Editing a nanobody against a DUF2283 domain-containing protein

A leucine on a loop of the target, the DUF2283 domain-containing protein of Corynebacterium aquilae, sits among the aromatic rings of a 121-residue nanobody. Nothing here has been tested at the bench: all structures and effects on binding are computed.

Target sequence: MSFHVTQNTELDVAYIQLNSNPIAQSREIGQTLIVDVDKFDQAVGVELLSLSHIPLPEDIEKLAHVNKNDVAQLKMGLQTIQRSSVSSGSPTNRSRVDATTQTPTLDPC

Starting nanobody: QVQLVESGGRLVQTGGSLRLSCAASGDISSRMHIGWFRQAPGKEREFVAAIRWGLEATYYADSVAGRFTISRDNAKNTVALQMNSLKPEDTAIYYCAAFLIRSLDYEYDYWGQGTQVTVSS

Co-folded model of the target and the binder:
């Protein structure tokens, strides 16, 4: 699996990597998102520019082509970021957050 | 490839001011954050301030907010940290760093060699 989530609450930014396809283009959506897409215009990763405005998975799916195989990973990534952001009260350095090690109670994947 | 060279660290008195500079060169991306971390003796490295290269958005640790100002000079490819109202607690080695949030491998993160700031009481 090449699914990864990184976040930095001090910089109010996070990234969800959905797959390992080469990035061909990046586009900004609503000034709160950057979507990296491959040469077939399918999402490779999503950068969140604000951790206080975490989008719903459905909103991203409407704005970008997300492979069906990656939809569950997108949902898990957004849930992981939302959970970590709500619990944060201290400055932290950027850290890698592995969704499978966060012991998520929301998705059995 | 990104290279970072810090300058400006020195001894100053409590309440004084100091300006650090970071000269950045190489392939700097608009999505990159460039900023400052510090490490005092016996403590873990901590975030101080950063600027997003393409958007001029700035970020500060609570401990320095209101006292430090980070800025970018596009013509010189430099990032500056203006430090005012310095306290002995600000004594540390200050590192310039450049990184991408998308990066999952710190081998793509770049660090300078550090510059010593000492604030005497």

That leucine is target Leu11, and the rings belong to binder His33, Phe47, Tyr59 and Phe99. The nanobody's binding loops, CDR1, CDR2 and CDR3, also reach target Asp36, Glu47 and Arg94. Below, residues belong to the binder unless marked as the target's. Each variant is made from, and compared with, the parent sequence, meaning the best design so far.

Q: Does editing Asp109 to Ser damage predicted binding to the target?

A: It does; predicted binding suffers greatly. Asp109, in CDR3, forms a salt bridge with target Arg94. Serine is shorter and uncharged, and the variant has no reliable modelled pose, which suggests that the charge pair helps hold the starting design in place.

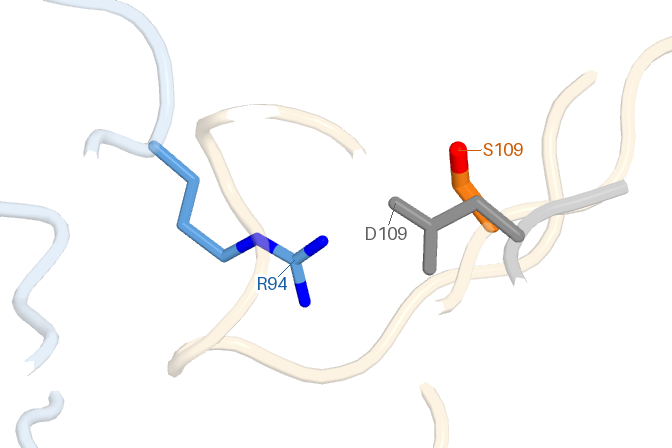
Asp109 to Ser beside target Arg94, overlaid on the parent's pose, with the old side chain gray, the new one orange and the target's residues blue. Throughout, dashed lines are the polar contacts of just the one model drawn; the discussion ignores those that don't recur across predictions.

Q: What does Ala50 to Ser do to predicted affinity?

A: It lowers it sharply. Ala50, in CDR2, only grazes target Leu11, yet with serine the binder cannot be placed with confidence. So faint a contact explains little, though a hydroxyl may be unwelcome beside the leucine.

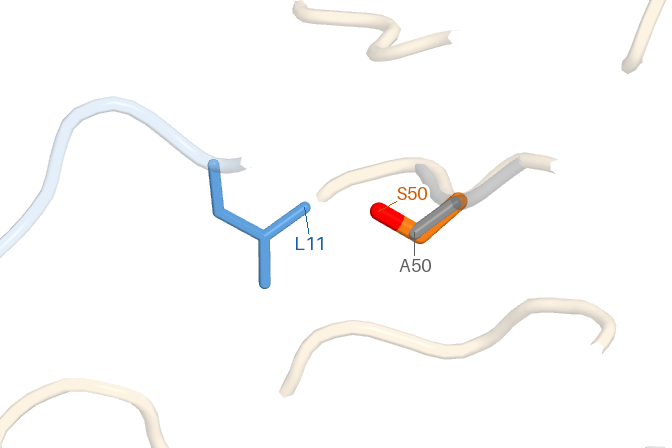
Ala50 to Ser near target Leu11, overlaid on the parent's pose.

Q: Do Arg31 to Leu, Phe99 to Leu and Tyr106 to Arg together make this a weaker binder?

A: Yes, a far weaker one is predicted, with no dependable pose. In the parent sequence, Arg31 of CDR1 forms salt bridges with target Asp36 and Glu47. In CDR3, Phe99 rests on target Leu11, while Tyr106 lies against target Arg94 and hydrogen-bonds to its backbone. Lost charge pairs, a lost ring or repulsion between arginines could each contribute.

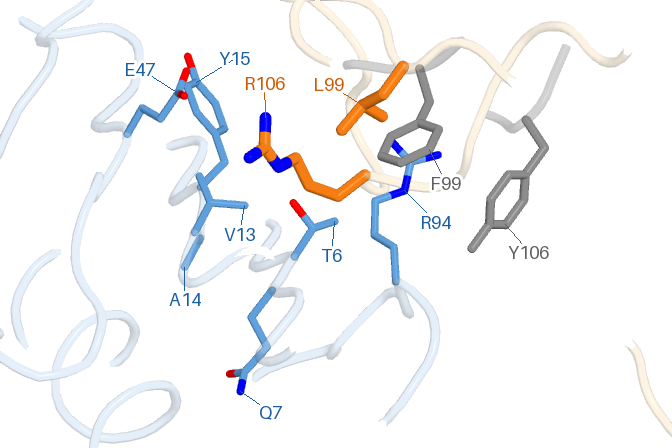
Tyr106 to Arg and Phe99 to Leu, overlaid on the parent's pose, with target Thr6, Tyr15, Glu47 and Arg94.

Q: Would Ile101 to Met help or hurt the interaction?

A: It is predicted to hurt. Ile101, in CDR3, nestles among target Thr6, Gln7, Val13, Ala14, Tyr15, Glu47 and Arg94, and its backbone hydrogen-bonds to that threonine. Methionine is also hydrophobic but leaves the pose uncertain, so this surface may prefer a compact, branched side chain to a long, flexible one.

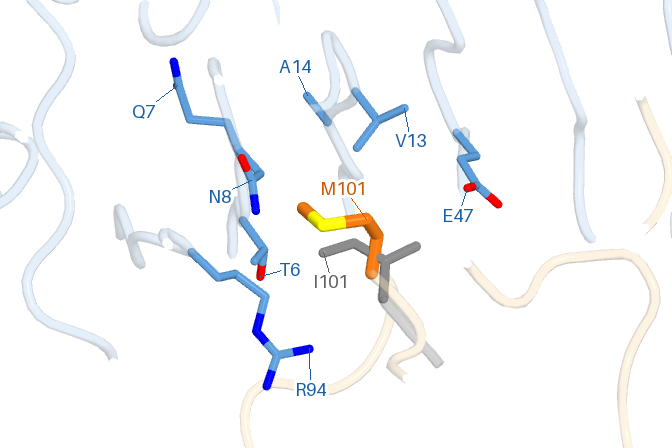
Ile101 to Met among target Thr6, Gln7, Asn8, Val13, Ala14, Glu47 and Arg94.

Q: Does combining Ile101 to Gln, Arg102 to Gly and Ser103 to Gly damage binding?

A: It does; modelled binding suffers, and no clear pose emerges. Besides making position 101 polar, the edits remove the Arg102 side chain, which lies against target Tyr15 and Ile23 and pairs with target Asp36. Ser103 only brushes target Thr6 and Arg94. Adjacent glycines may also loosen CDR3, but these effects cannot be separated.

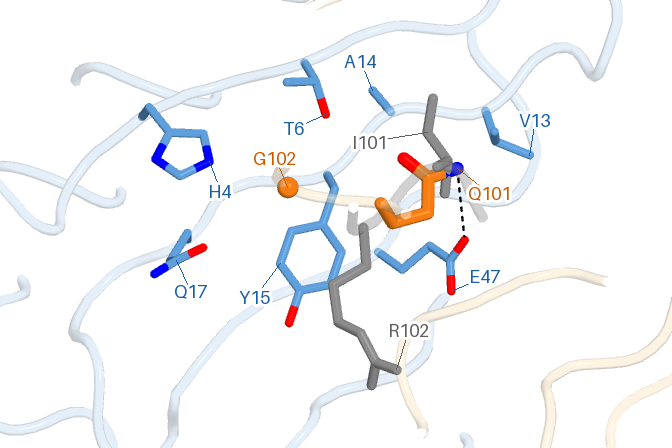
Ile101 to Gln and Arg102 to Gly, with target His4, Thr6, Tyr15, Gln17 and Glu47.

Q: What do Phe99 to His, Ile101 to Ala and Asp109 to Phe do to affinity?

A: They lower predicted affinity. The old side chains meet target Leu11, the strands around target Val13, and target Arg94, respectively. The variant has no trustworthy pose, and a more polar ring, a smaller hydrophobic group and a missing charge are all plausible causes.

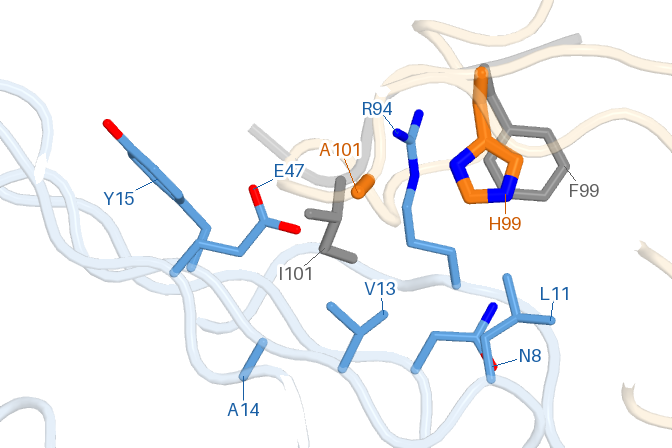
Ile101 to Ala and Phe99 to His, overlaid on the parent's pose, with target Asn8, Leu11, Val13 and Tyr15.

Q: Might His33 to Thr make this nanobody a weaker binder?

A: Yes, it is computed to be weaker. His33, in CDR1, lays its ring against target Leu11. With threonine the binder's placement is doubtful, perhaps because the short side chain cannot reach as far toward the leucine.

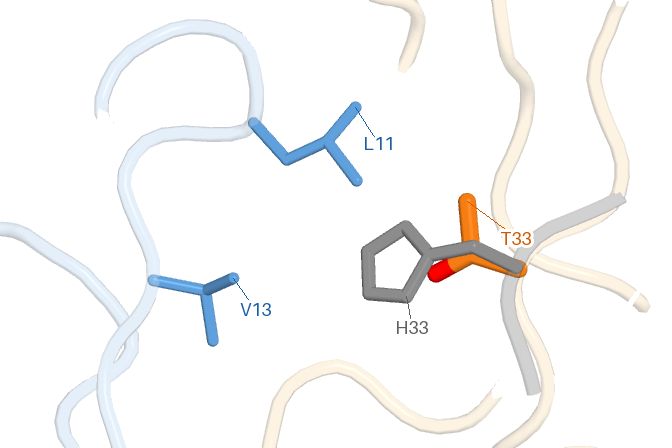
His33 to Thr near target Leu11 and Val13, overlaid on the parent's pose.

Q: Would Tyr59 to Asp help or hurt?

A: It hurts the predicted interaction badly. Tyr59, in CDR2, covers part of target Leu11, and the variant finds no convincing pose. Aspartate probably fits poorly because it replaces a broad ring with a small charged group beside a hydrophobic residue, on a loop that already carries acidic target Glu10 and Asp12.

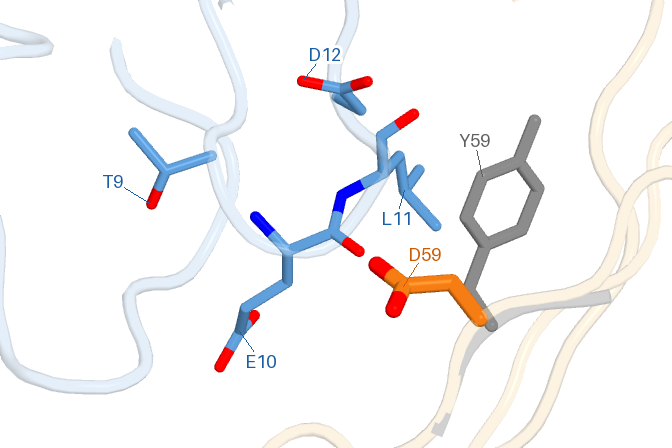
Tyr59 to Asp, overlaid on the parent's pose, with target Thr9, Glu10, Leu11 and Asp12.

Q: Do Ala50 to Asn, Ser103 to Asp and Leu104 to Gly damage binding?

A: They do; expected binding suffers severely, and the pose is unresolved. Ala50 and Ser103 make only glancing contact, whereas Leu104 of CDR3 leans on target His4 and Thr6. Glycine cannot supply that packing, although a polar group near target Leu11 or the added charge could matter too.

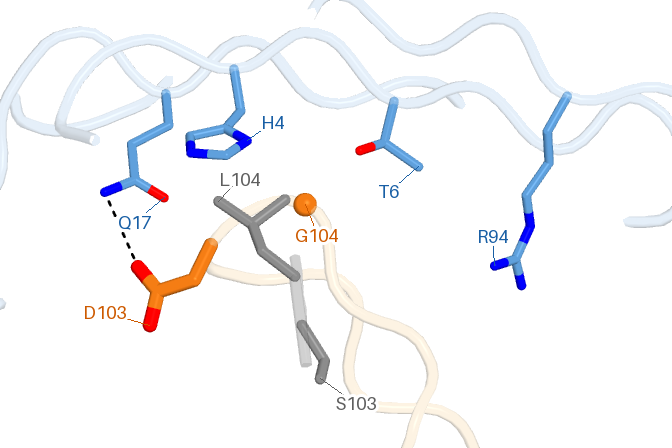
Leu104 to Gly and Ser103 to Asp, with target His4, Thr6, Gln17 and Arg94.

Q: What does Arg31 to Val do to affinity for the target?

A: It lowers computed affinity. Arg31 hydrogen-bonds to target Ser26, lies along target Ile34 and pairs with target Asp36 and Glu47. Valine has neither the reach nor the charge for this acidic patch, which likely explains why no reliable pose appears.

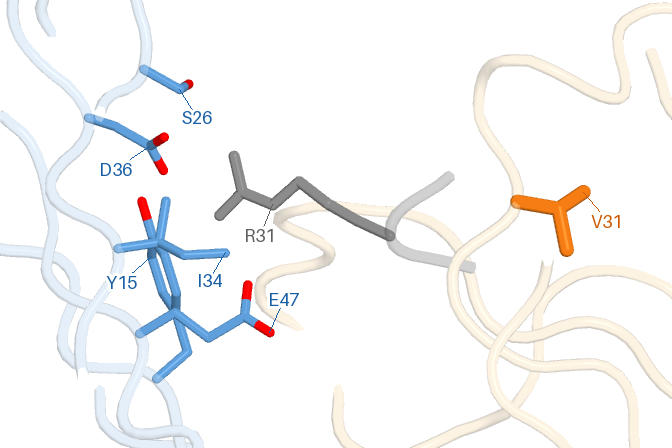
Arg31 to Val, overlaid on the parent's pose, with target Tyr15, Ser26, Ile34, Asp36 and Glu47.

Q: Is the binder weaker with Arg31 to Lys, Phe99 to Tyr and Tyr106 to Trp?

A: Yes, much weaker in the prediction, and its placement is uncertain. Each edit keeps the general chemistry facing the target's acidic patch, Leu11 and Arg94, respectively. Exact shape or hydrogen-bond geometry therefore seems to matter for at least one position, though the variant cannot show which.

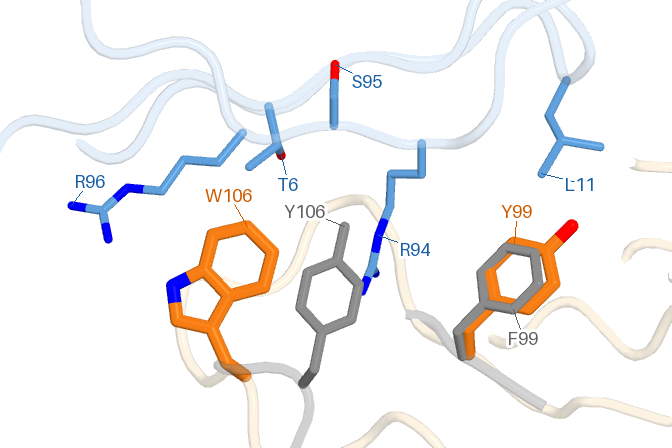
Tyr106 to Trp and Phe99 to Tyr, overlaid on the parent's pose, with target Thr6, Leu11, Arg94 and Arg96.

Q: Would His33 to Tyr help or hurt the interaction?

A: It helps greatly, by prediction. Tyrosine keeps the contact with target Leu11, extends to target Val13 and Glu47, and hydrogen-bonds to that glutamate. Elsewhere, Ala50 settles against target Leu11, Leu55 against target Glu28 and Tyr59 against target Val13. A longer aromatic side chain with a polar tip appears to suit a spot where hydrophobic surface meets a carboxylate, consistent with short threonine faring poorly. This variant becomes the parent sequence.

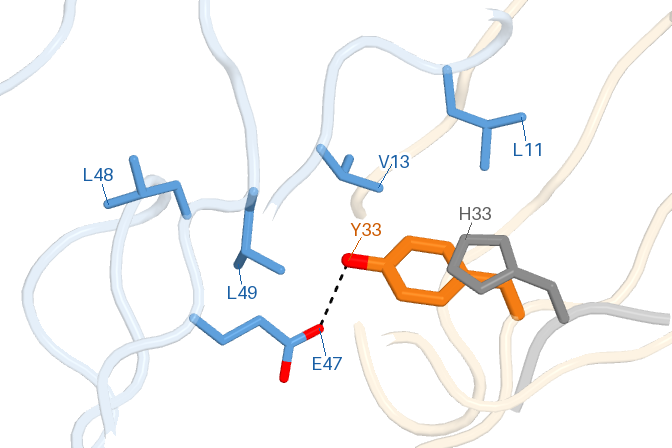
His33 to Tyr among target Leu11, Val13, Glu47, Leu48 and Leu49.

Q: Does Leu55 to Val damage binding?

A: It doesn't; predicted binding improves. Leu55, in CDR2, touches target Glu28 and Leu49, while valine keeps the glutamate and trades the leucine for target Ile34. The smaller side chain may fit more snugly, though the exchange alone does not explain the gain. Val55 joins Tyr33 in the parent sequence.

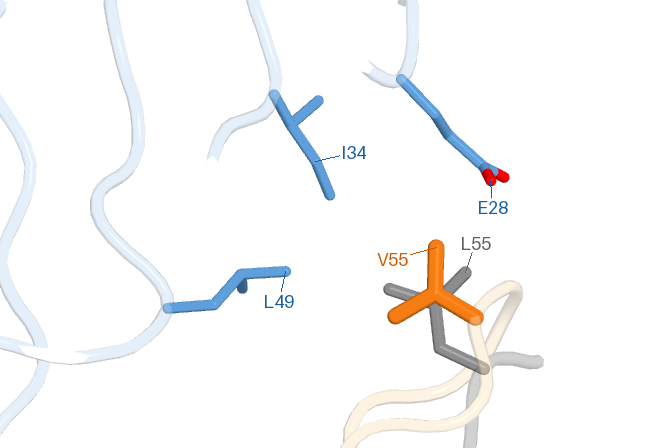
Leu55 to Val beside target Glu28, Ile34 and Leu49.

Q: What do Arg52 to His, Asp105 to Asn and Tyr106 to Gly do to affinity?

A: They raise modelled affinity. In CDR2, the salt bridge from Arg52 to target Glu47 gives way to a histidine that hydrogen-bonds to the same glutamate and rests on target Leu49. In CDR3, Asp105 skims target Arg94 and Tyr106 holds it, but neither replacement keeps a lasting target contact.

The binder also shifts. Arg31 regains contacts with target Ile34 and Glu47, and Val55 meets target Leu49. Ile101 leaves target Arg94, and Arg102 loses the parent's hydrogen bonds to target His4 and Gln17. A closer fit around the target's Glu47 and Leu49 may outweigh these losses, but no single edit can take the credit. All three pass into the parent sequence.

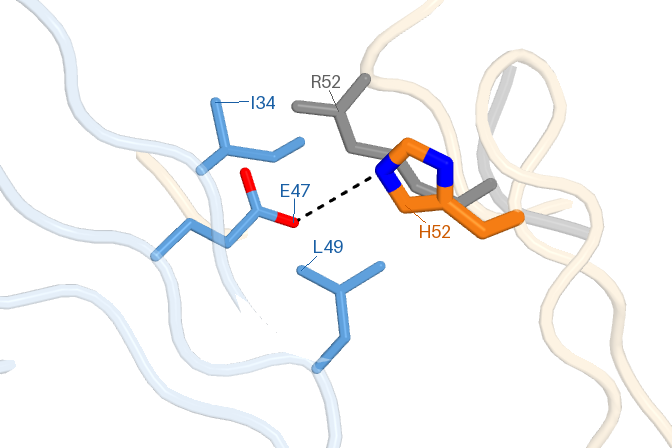
Arg52 to His beside target Ile34, Glu47 and Leu49.

Q: Might Arg31 to Glu, Tyr33 to His and Tyr59 to Trp make a weaker binder?

A: Yes, a far weaker one is predicted. Glu31 touches only target Ile23, giving up arginine's contacts at the acidic patch, which plausibly repels it. His33 keeps the hydrogen bond to target Glu47 but loses tyrosine's packing. Trp59 covers target Leu11, Val13 and Leu49, yet lacks the hydrogen bond that Tyr59 now makes to the backbone of target Leu49. The pose moves, bringing His52 onto target Ile34 and the Arg102 backbone into a hydrogen bond with target His4. The loss cannot be assigned to one edit, and none is kept.

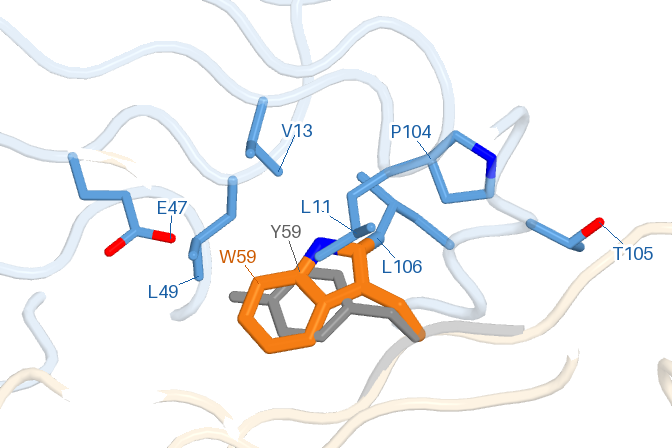
Tyr59 to Trp, with the parent overlaid on the variant's pose, near target Leu11, Val13, Glu47 and Leu49.

Q: Would Tyr59 to Asp help or hurt in the present parent sequence?

A: It again hurts predicted binding greatly. Aspartate still touches target Leu11 but loses target Val13 and the hydrogen bond to the backbone of target Leu49. As the binder shifts, Tyr33 stops packing against target Leu11 and Glu47, and Ala50 also leaves that leucine. The ring at position 59 thus seems to support its neighbors' contacts as well as its own, and Tyr59 stays.

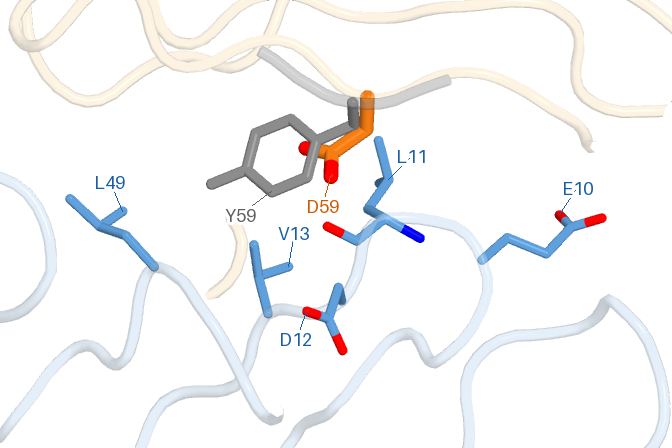
Tyr59 to Asp with target Glu10, Leu11, Asp12, Val13 and Leu49.

The best design overall carries His33 to Tyr, Arg52 to His, Leu55 to Val, Asp105 to Asn and Tyr106 to Gly. It is predicted to bind far better than the starting nanobody, with a confidently modelled interface.

Final nanobody: QVQLVESGGRLVQTGGSLRLSCAASGDISSRMYIGWFRQAPGKEREFVAAIHWGVEATYYADSVAGRFTISRDNAKNTVALQMNSLKPEDTAIYYCAAFLIRSLNGEYDYWGQGTQVTVSS

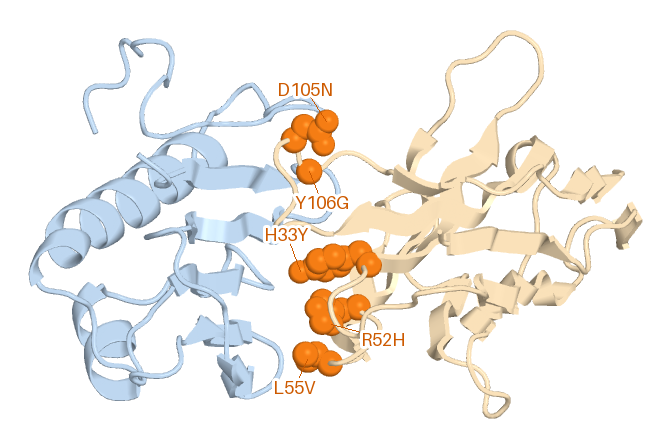
The final complex, with the target pale blue, the binder pale orange and the side chains that differ from the start as orange spheres.

The predictions favor a largely aromatic enclosure for target Leu11, built from Tyr33, Phe47, Tyr59 and Phe99, with small, nonpolar Ala50 alongside. Tyrosine suits positions 33 and 59, apparently because it covers target Leu11 and Val13 while hydrogen-bonding to target Glu47 or the backbone of target Leu49. They also favor arginine at 31 for target Asp36 and Glu47, isoleucine at 101 against the target's strands, and compact valine at 55 near target Glu28 and Gln31. His52, Arg102 and Leu104 extend the interface, though they are only ever edited in combination.

Contacts with target Arg94 seem to matter in the starting pose but are absent from the final one. The predictions argue against shortening or reversing the charge of Arg31, a small side chain at 33, polar groups at 50, aspartate at 59, and even a hydrophobic substitute such as methionine for Ile101.